The antibody Fv studied here covers a mostly helical face of a DUF86 domain-containing protein from Microbacteriaceae, along with a short adjoining loop. This surface mixes nonpolar side chains with charged ones. All structures and outcomes below are computed predictions, and binding has not been measured.

Target sequence: MTHEFDRTDALLADIRDLVRHANLITARGREVFFDRADRTQQLAAKAIVIDLQAAVERLPEGYRDRHPEVAWAELQAMRNYLANDYANTDYQIVWNTLVTDFPRLLVQLGIA

Starting Fv: VH: EVQLQQSGTVLARPGTSVKMSCKASGYIFIIYSIHWVKQRPGQGLEWIGSILPFNGKTNYKQKFKGKAKLTAVTSASTAYMEVNSLTNEDSAVYYCTRRDLTGTLAYWGQGTLVTVSA VL: DIQMTQTTSSLSASLGDRVTIGCRASQDVGLALNWYQQKPDGAVRLLIYYADRLASGVPSRFSGSGSGTHFSLTISNLEQEDIGTYFCHQYYSRVLTFGSGTKLEIK

Co-folded model of the target and the binder:
């Protein structure tokens, strides 16, 4: 009957797992990420960012209301940019998101 | 690498308007909100409001509604603030700052000094 | 609006000292509290975010603590470059507010 708690916990676990994979990418280093001959890390990172922000948007409204400090609108804007940009993605933005924003977001959500 | 370059010092008369700019570089302009902060001489920081260029939505502190107008031109990666009906109380340094995805105002412009005098 | 109070408006300390600057919120802001340094030339720099997290590039002699309504910034081993004004800032509510600031001078 506490379906909201079950869904919230599952989404938070998904977010933590996505960030764990992002950490594998960043741990391989910037040189590997920006290798022009091998775009595998960039494509994986883009997918992770899109999926993580989608999971964040699916968090229940009650949960999001308890975290008004999170930049919910900017998160939506980032996902829309990445998902709808047929042109080149700016992978410096993707890299900065993985390195800076994701660790901070986990702290804010209490799942670091 | 993220930079916010603000327009220069303004000397203005009471009752007029001033429009100042904040040109952003080093990031994708439309996905991060730009916030504006006022600092009168010798005083603290006061939040004015914000704009998210992605959808043009603005938020204002109540005392600045109708007093300040925030806009953004995405093709120029530039946010603007217009302050109308200037009085001596509007003499201040005005900062633009970018909010990151965590809600933190992490990147700041150098400030625009506005001096209002008769 | 959430009022942020810094009761100490200025303080003077010696090189190498440890100082603590306090900040009180008029209502519970959880951990949504940042500390900023404003240099004498007006430049503003994030020091601490989310109450106690050190911002990138900030020396480890800066630390933050607290939650809810009471917060502090500690600067250990003061250096000449630490001259400036320190502001707390809450971003819990949609209307953002700052403390009045604490000016730090080195004797």
């Amino acid at each position: 009957m506490t379906h909201e708690f079950d869904r919230t916990d599952a989404l938070l676990a998904d977010i933590r797992d996505l960030v764990r994979h992002a950490n594998l990418i960043t741990a391989r280093g910037r040189e590997v990420f920006f290798d022009r001959a091998d775009r595998t890390q960039q494509l994986a990172a883009k997918a992770i960012v899109i999926d993580l922000q989608a999971a964040v948007e699916r968090l229940p409204e009650g949960y999001r209301d308890r975290h008004p400090e999170v930049a919910w609108a900017e998160l939506q804007a980032m996902r829309n940019y990445l998902a709808n940009d047929y042109a080149n993605t700016d992978y410096q933005i993707v890299w900065n998101t993985l390195v800076t924003d994701f660790p901070r977001l986990l702290v804010q959500l209490g799942i670091a | 690498e993220v930079q916010l370059q603000q327009s220069g010092t303004v000397l203005a008369r009471p009752g007029t308007s001033v429009k100042m700019s904040c040109k952003a570089s080093g990031y994708i302009f439309i996905i991060y909100s730009i916030h504006w902060v006022k600092q009168r001489p010798g005083q603290g920081l006061e939040w004015i409001g914000s704009i998210l260029p992605f959808n043009g939505k603005t938020n204002y502190k109540q005392k600045f509604k109708g007093k300040a107008k925030l806009t953004a031109v995405t093709s120029a990666s530039t946010a603007y603030m217009e302050v109308n009906s200037l009085t001596n109380e509007d003499s201040a340094v005005y900062y633009c700052t970018r909010r990151d995805l965590t809600g933190t105002l992490a990147y700041w412009g150098q400030g625009t000094l506005v001096t209002v005098s008769a | 609006d959430i009022q942020m109070t810094q009761t100490t408006s200025s303080l003077s300390a010696s090189l190498g000292d440890r100082v603590t600057i306090g900040c009180r919120a008029s209502q519970d802001v959880g951990l949504a509290l940042n500390w900023y340094q404003q240099k004498p030339d007006g430049a503003v720099r994030l020091l601490i975010y989310y109450a106690d997290r050190l911002a990138s590039g900030v020396p480890s002699r800066f630390s933050g603590s607290g939650s809810g309504t009471h917060f502090s910034l500690t600067i250990s081993n003061l250096e000449q470059e630490d001259i400036g004004t320190y502001f707390c800032h809450q971003y819990y509510s949609r209307v953002l507010t700052f403390g009045s600031g604490t000016k730090l001078e080195i004797k």

Antibody residues are marked HC (heavy chain) or LC (light chain) and numbered sequentially along each chain. Residues without a chain label belong to the target.

## Design 1: HC I28V/I31V/T102A

In CDR-H1, HC Ile28 rests on Tyr81, Asp90 and Ile93, and HC Ile31 on Ala77, Met78 and Tyr81. In CDR-H3, HC Thr102 lies against Arg104 and makes a backbone hydrogen bond to Gln108.

The design outperforms the start in silico and becomes the best design so far. The smaller side chains keep these contacts except the one with Asp90. HC Arg99 gains a hydrogen bond to the Glu69 backbone, and LC Tyr91 gains one to Gln108. Less bulk may let the loops settle more comfortably, though no single replacement can be credited.

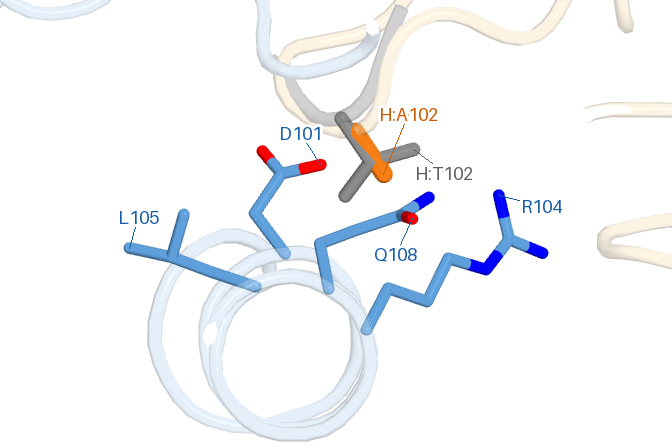
HC T102A beside Asp101, Arg104, Leu105 and Gln108, with the old side chain gray, the new one orange and target residues blue. Only one of the repeated predictions is pictured each time, with dashes for its possible hydrogen bonds; the description keeps to bonds found in a majority of the models.

## Design 2: HC L52F/D100L

HC Leu52 in CDR-H2 touches Ala73. HC Asp100 in CDR-H3 forms a salt bridge with Arg104 but also sits near the like charge of Asp101.

Predicted affinity increases, and both replacements are carried forward. HC Phe52 spreads over Ala73, Glu74 and Ala77, while HC Leu100 contacts Asp101 and Arg104. Asp101 now makes a salt bridge with HC Arg98 and a hydrogen bond with the HC Leu101 backbone, although the HC Arg99 bond to Glu69 and the HC Phe54 contact with Asn80 lapse. Removing a repelling carboxylate plausibly frees Asp101 for better partners.

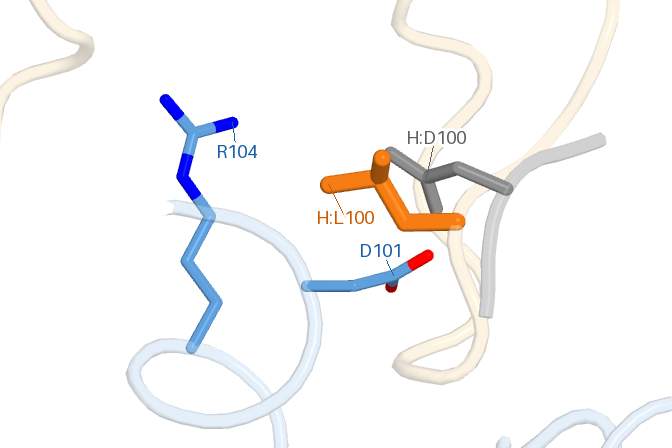
HC D100L with Asp101 and Arg104.

## Design 3: LC A55D

LC Ala55 in CDR-L2 only grazes Arg104.

This design is superior by the score and becomes the best design so far. LC Asp55 forms a salt bridge with Arg104, HC Leu100 lets go of that arginine, and HC Tyr32 comes against Asp101. The likely benefit is that Arg104 regains an acidic partner, this time without a reported clash of charges with Asp101.

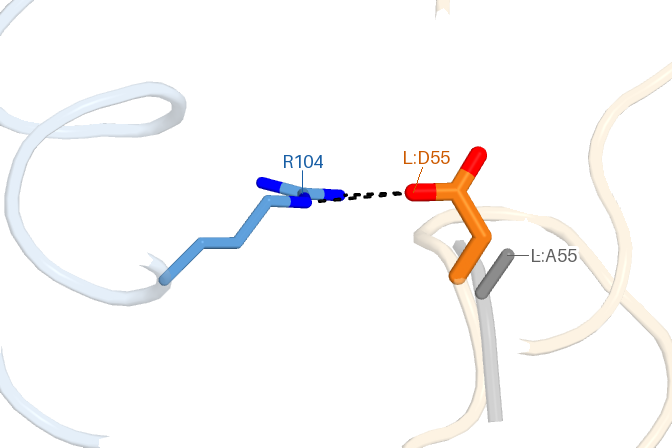
LC A55D with Arg104.

## Design 4: HC F52D/R99G

HC Phe52 covers Ala73, Glu74 and Ala77. HC Arg99 in CDR-H3 leans on Ala71 and pairs with Glu74.

Predicted affinity decreases sharply, and the design is dropped. No reliable placement on the target emerges, so any explanation is inference. Glu74 would lose its positive partner and gain an acidic neighbor, and glycine could also loosen the loop.

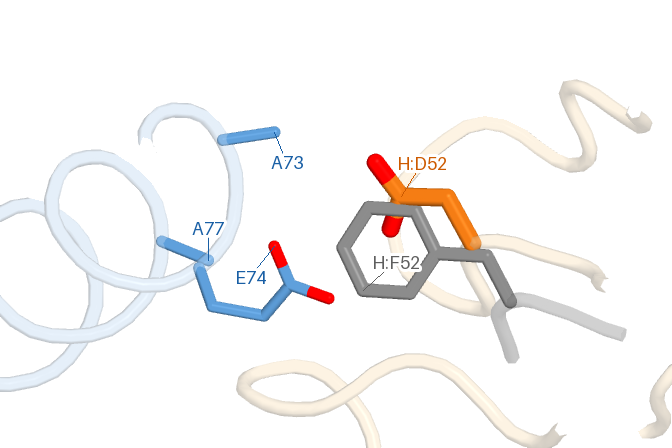
HC F52D with Ala73, Glu74 and Ala77.

## Design 5: HC Y27S/L100F

HC Tyr27 in CDR-H1 brushes Ile93, and HC Leu100 sits against Asp101.

The pair underperforms the best design so far by a wide margin in silico and is not kept. HC Ser27 still only skims Ile93, while HC Phe100 contacts Arg104 instead of Asp101. LC Tyr50 picks up Val107, but Asp101 loses its HC Arg98 salt bridge and its packing with HC Tyr32. The ring may disturb that cluster, or losing HC Tyr27 may unsettle CDR-H1.

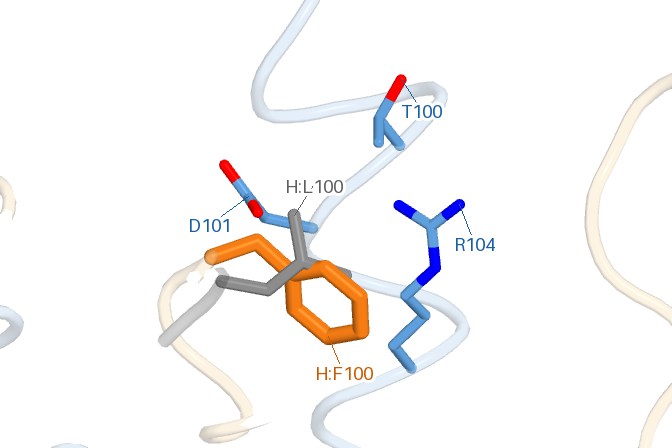
HC L100F with Thr100, Asp101 and Arg104.

## Design 6: HC A102I, LC Y49Q

HC Ala102 and the framework residue LC Tyr49 both lie against Arg104, and the HC Ala102 backbone bonds to Gln108.

The result is far inferior by the score and is set aside. The model cannot settle on a binding arrangement. A branched isoleucine may crowd the helix, while glutamine removes an aromatic surface suited to arginine, and the two effects cannot be separated.

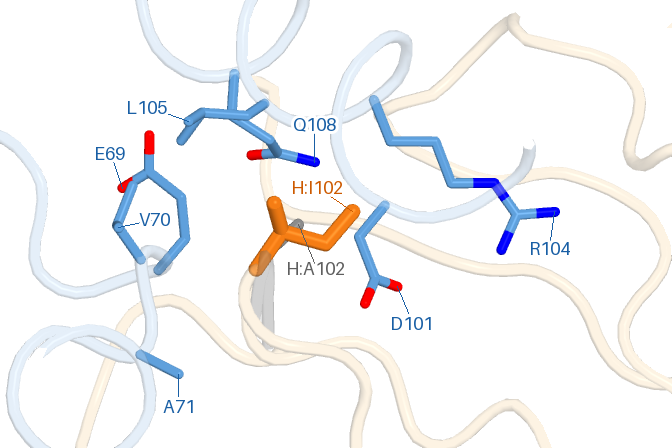
HC A102I with Glu69, Val70, Ala71, Asp101, Arg104, Leu105 and Gln108.

## Design 7: HC L101Q, LC Y50N/R53F

HC Leu101 nestles among Glu74, Leu75 and Asp101, its backbone bonding to Ala71 and Asp101. In CDR-L2, LC Tyr50 lies on Gln108 and bonds to its backbone, and LC Arg53 touches Val107.

Predicted affinity decreases greatly, so none of these is retained. The predicted complex is too uncertain to read contacts from. Placing a polar amide against Leu75 could be costly, as could losing the ring on Gln108.

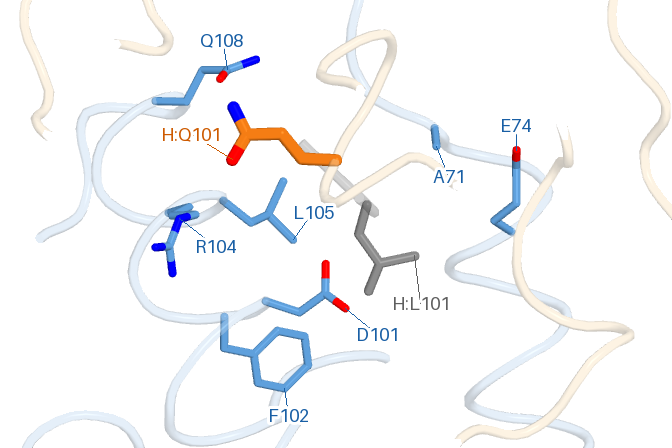
HC L101Q, laid onto the earlier design's pose, with Ala71, Glu74, Asp101, Phe102, Arg104, Leu105 and Gln108.

## Design 8: HC F54Y, LC Y92A

HC Phe54 in CDR-H2 rests on Ala77, and LC Tyr92 in CDR-L3 on Pro68.

The design is about level by the score, and the best design so far stands. HC Tyr54 keeps Ala77, whereas LC Ala92 only brushes Pro68 and Glu69. The ring on Pro68 seems dispensable, unless the two replacements offset each other.

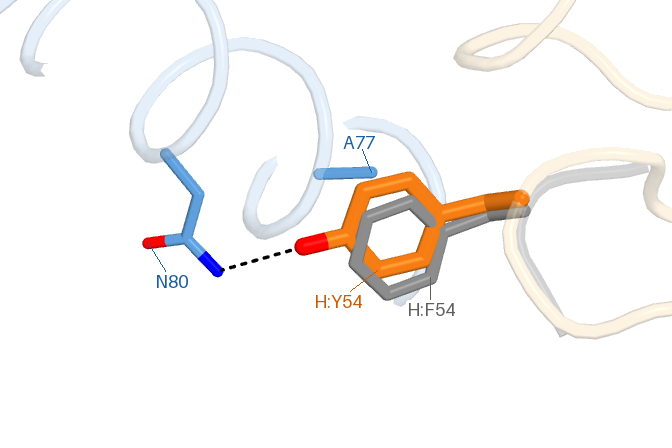
HC F54Y with Ala77 and Asn80.

## Design 9: HC I30Y

HC Ile30 in CDR-H1 makes glancing contact with Tyr81.

Predicted affinity is essentially unchanged, and the replacement is not adopted. HC Tyr30 engages Tyr81 no more closely, which suggests that this position sits at the rim, where extra bulk adds little.

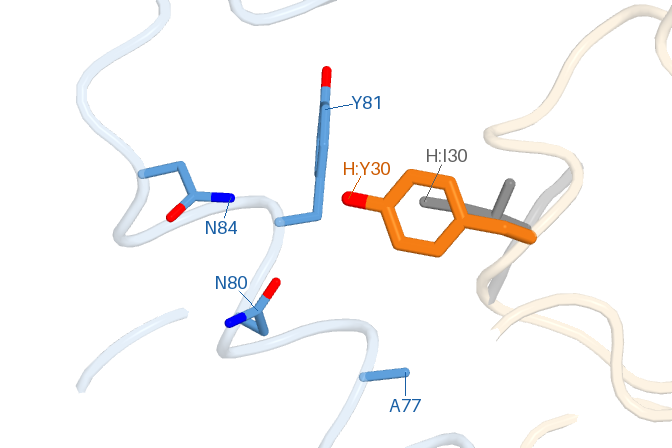
HC I30Y with Ala77, Asn80, Tyr81 and Asn84.

## Design 10: HC F54Y/A106D

HC Phe54 lies on Ala77, while HC Ala106 in CDR-H3 has no lasting contact with the target.

In silico the design roughly ties the best design so far, which stays. HC Tyr54 reaches Tyr81 as well as Ala77, HC Asp106 remains unengaged, and HC Arg99 bonds to the Glu69 backbone. CDR-H1 shifts: HC Val28 trades Tyr81 for Gln92, HC Val31 trades Ala77 for Ile93, and HC Tyr32 leaves Met78. Gains and losses appear to cancel.

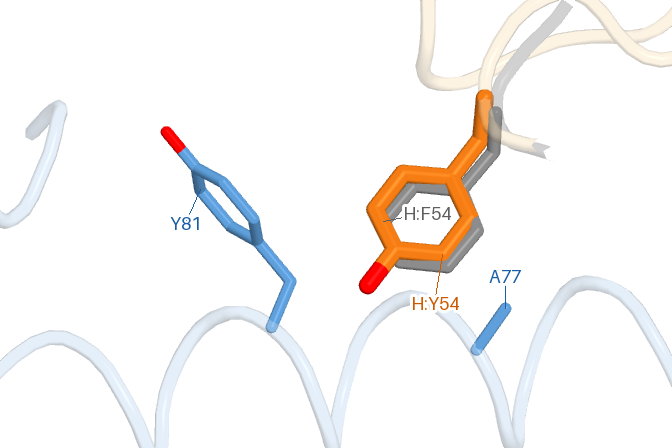
HC F54Y with Ala77 and Tyr81, the old binder laid onto the new pose.

## Design 11: HC F52Y, LC Y50E/D55E

HC Phe52 spans Ala73, Glu74 and Ala77, LC Tyr50 holds Gln108, and LC Asp55 pairs with Arg104.

This combination is markedly inferior by the score and is discarded. Locally it looks sound: HC Tyr52 adds a bond to the Ala73 backbone, LC Glu50 touches Val107 and bonds to Gln108, and LC Glu55 keeps the salt bridge. However, HC Leu100 returns to Arg104, and Asp101 loses both HC Tyr32 and HC Arg98. That indirect loss may contribute, but it cannot be traced to one replacement.

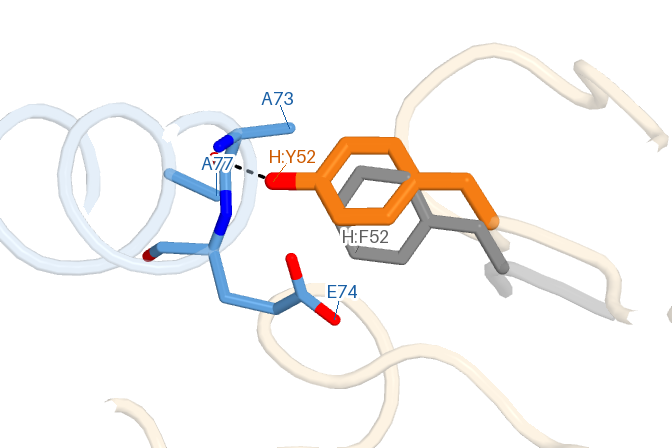
HC F52Y with Ala73, Glu74 and Ala77.

## Design 12: HC R98P

HC Arg98, at the base of CDR-H3, forms a salt bridge with Asp101.

The design underperforms in silico, so the arginine stays. HC Pro98 makes no stable target contact, and HC Leu100 slips off Asp101. HC Arg99 loses its salt bridge with Glu74 and bonds to the Glu69 backbone. Proline probably both removes a useful charge and reshapes the loop.

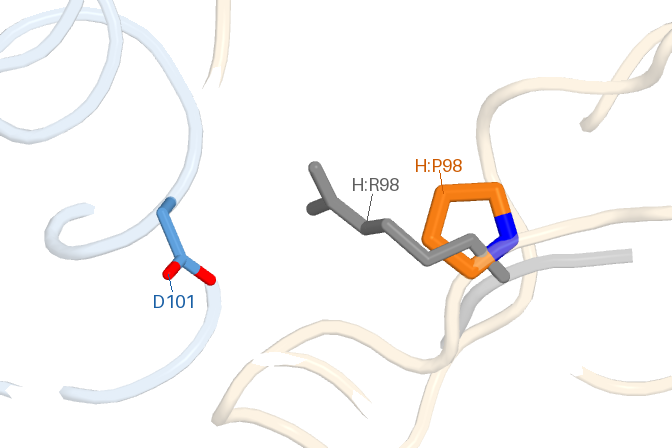
HC R98P with Asp101.

## Design 13: HC R99Y/A102L, LC Y49D

HC Arg99 touches Ala71 and pairs with Glu74, while HC Ala102 and LC Tyr49 flank Arg104.

Predicted affinity decreases steeply, and the design is abandoned. HC Leu102 extends to Leu75, Asp101 and Leu105, LC Asp49 pairs with Arg104, and LC Tyr50 gains Val107. Yet HC Tyr99 only skims Ala71 and Glu74, and Asp101 again loses HC Tyr32 and HC Arg98. The added contacts apparently cannot make up for leaving both target acids without their arginines.

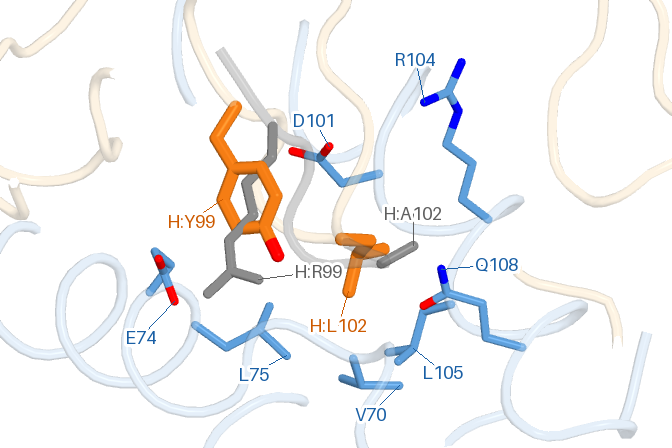
HC A102L/R99Y with Val70, Glu74, Leu75, Asp101, Arg104, Leu105 and Gln108.

## Design 14: HC F52L, LC L31K

HC Phe52 lies across Ala73, Glu74 and Ala77. LC Leu31 in CDR-L1 has no regular target partner.

The two designs are comparable by the score, and the best design so far is retained. HC Leu52 reaches only Ala73, LC Lys31 stays unengaged, and HC Leu100 regains Arg104. Since restoring leucine costs little here, the gain in design 2 may owe more to HC D100L.

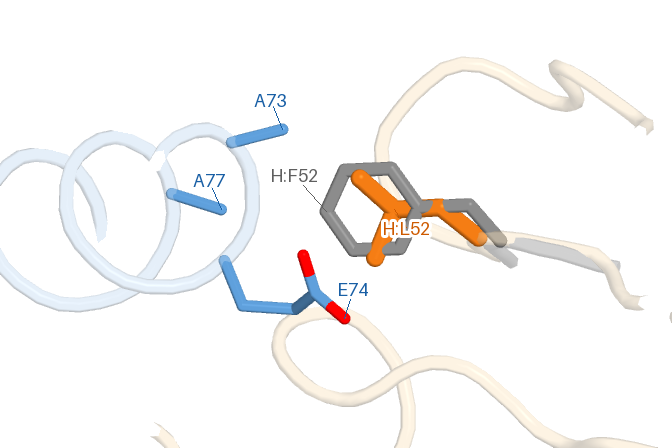
HC F52L with Ala73, Glu74 and Ala77.

## Design 15: HC V28A/L101Y

HC Val28 touches Tyr81 and Ile93. HC Leu101 fits among Glu74, Leu75 and Asp101, with backbone bonds to Ala71 and Asp101.

This design is inferior by the score and goes no further. HC Ala28 loses Tyr81, which HC Ile30 takes up. HC Tyr101 keeps Ala71, Glu74 and Leu75 and reaches Met78, but gives up Asp101, and HC Leu100 moves from Asp101 to Arg104. The ring may fit less well than leucine, although the trimmed valine could share the cost.

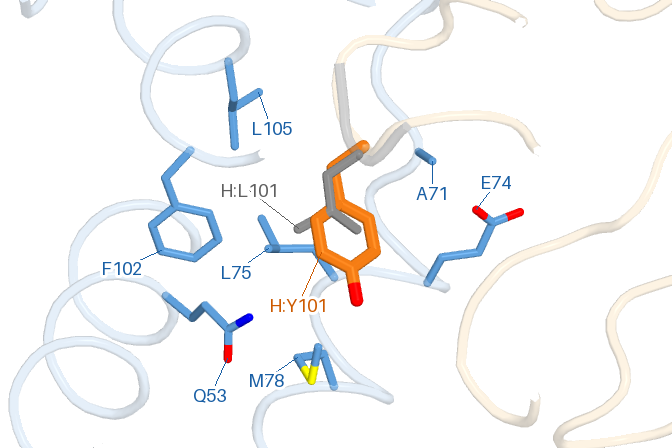
HC L101Y with Gln53, Ala71, Glu74, Leu75, Met78, Phe102 and Leu105.

## Design 16: HC T104I

HC Thr104 in CDR-H3 makes no persistent contact with the target.

Predicted affinity increases, making this the best design so far. HC Ile104 packs against Arg104. The larger, nonpolar side chain probably covers the arginine's hydrocarbon stem while leaving its charged tip paired with LC Asp55.

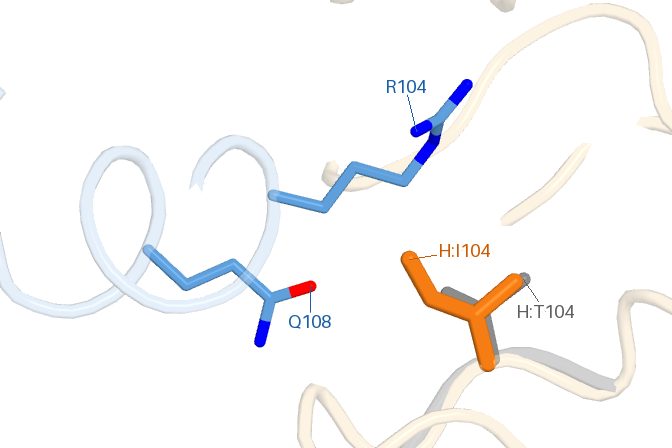
HC T104I with the target's Arg104 and Gln108.

## Design 17: HC A102Y

HC Ala102 sits against Arg104 and Leu105, with its backbone bonded to Gln108.

The design underperforms severely in silico, and alanine is kept. No dependable bound arrangement is found. As the only replacement, tyrosine accounts for the drop, most likely because its ring cannot fit where the loop runs close to the helix.

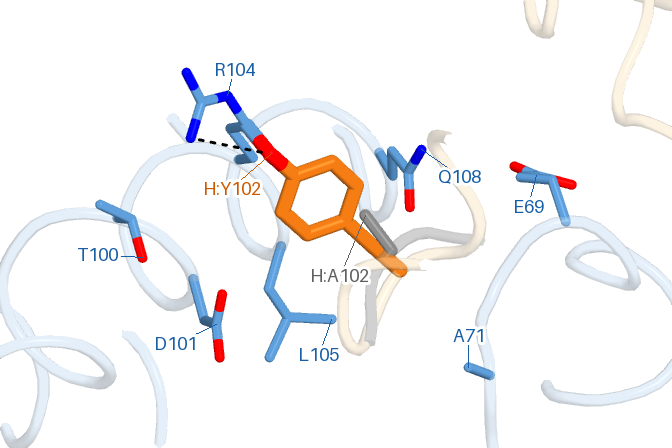
HC A102Y with Glu69, Ala71, Thr100, Asp101, Arg104, Leu105 and Gln108.

## What the predictions favor

The overall best is design 16, carrying HC I28V/I31V/L52F/D100L/T102A/T104I and LC A55D. It is far superior to the start by the score, and its interface is modelled with confidence.

Final Fv: VH: EVQLQQSGTVLARPGTSVKMSCKASGYVFIVYSIHWVKQRPGQGLEWIGSIFPFNGKTNYKQKFKGKAKLTAVTSASTAYMEVNSLTNEDSAVYYCTRRLLAGILAYWGQGTLVTVSA VL: DIQMTQTTSSLSASLGDRVTIGCRASQDVGLALNWYQQKPDGAVRLLIYYADRLDSGVPSRFSGSGSGTHFSLTISNLEQEDIGTYFCHQYYSRVLTFGSGTKLEIK

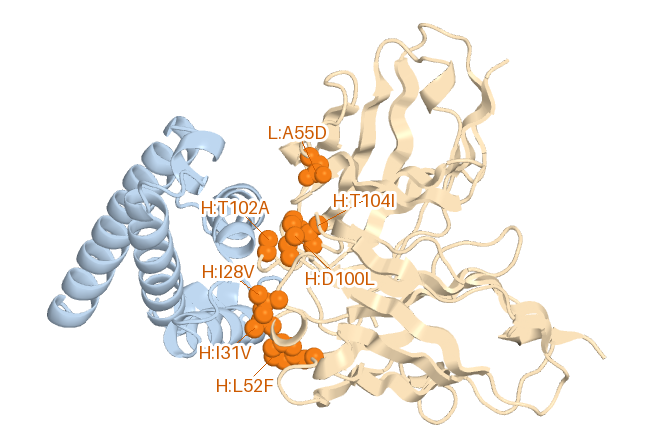
The final complex, with the target pale blue, the binder pale orange and side chains that differ from the start as orange spheres.

The predictions favor a partner for each central charge on the target: HC Arg98 for Asp101, HC Arg99 for Glu74 and LC Asp55 for Arg104. HC Tyr32 and HC Ser33 add hydrogen bonds to the two acids, while HC Ile104 and LC Tyr49 pack around Arg104.

Between these charges, CDR-H3 does best with leucine at HC 100 and 101 and a small residue at HC 102, its backbone bonding to Ala71, Asp101 and Gln108. LC Tyr50 and LC Tyr91 also hold Gln108, and valines at HC 28 and 31 suit the patch formed by Ala77, Met78, Tyr81 and Ile93. HC 52 accepts leucine or phenylalanine, and HC 30, HC 54 and LC 92 appear tolerant of the replacements tried.

The clearest things to avoid are a large ring at HC 102 and proline at HC 98. Combined replacements also argue against other bulky residues at HC 102, an acid beside Asp101 or Glu74, and added contacts that come at the expense of the salt bridges to those two residues.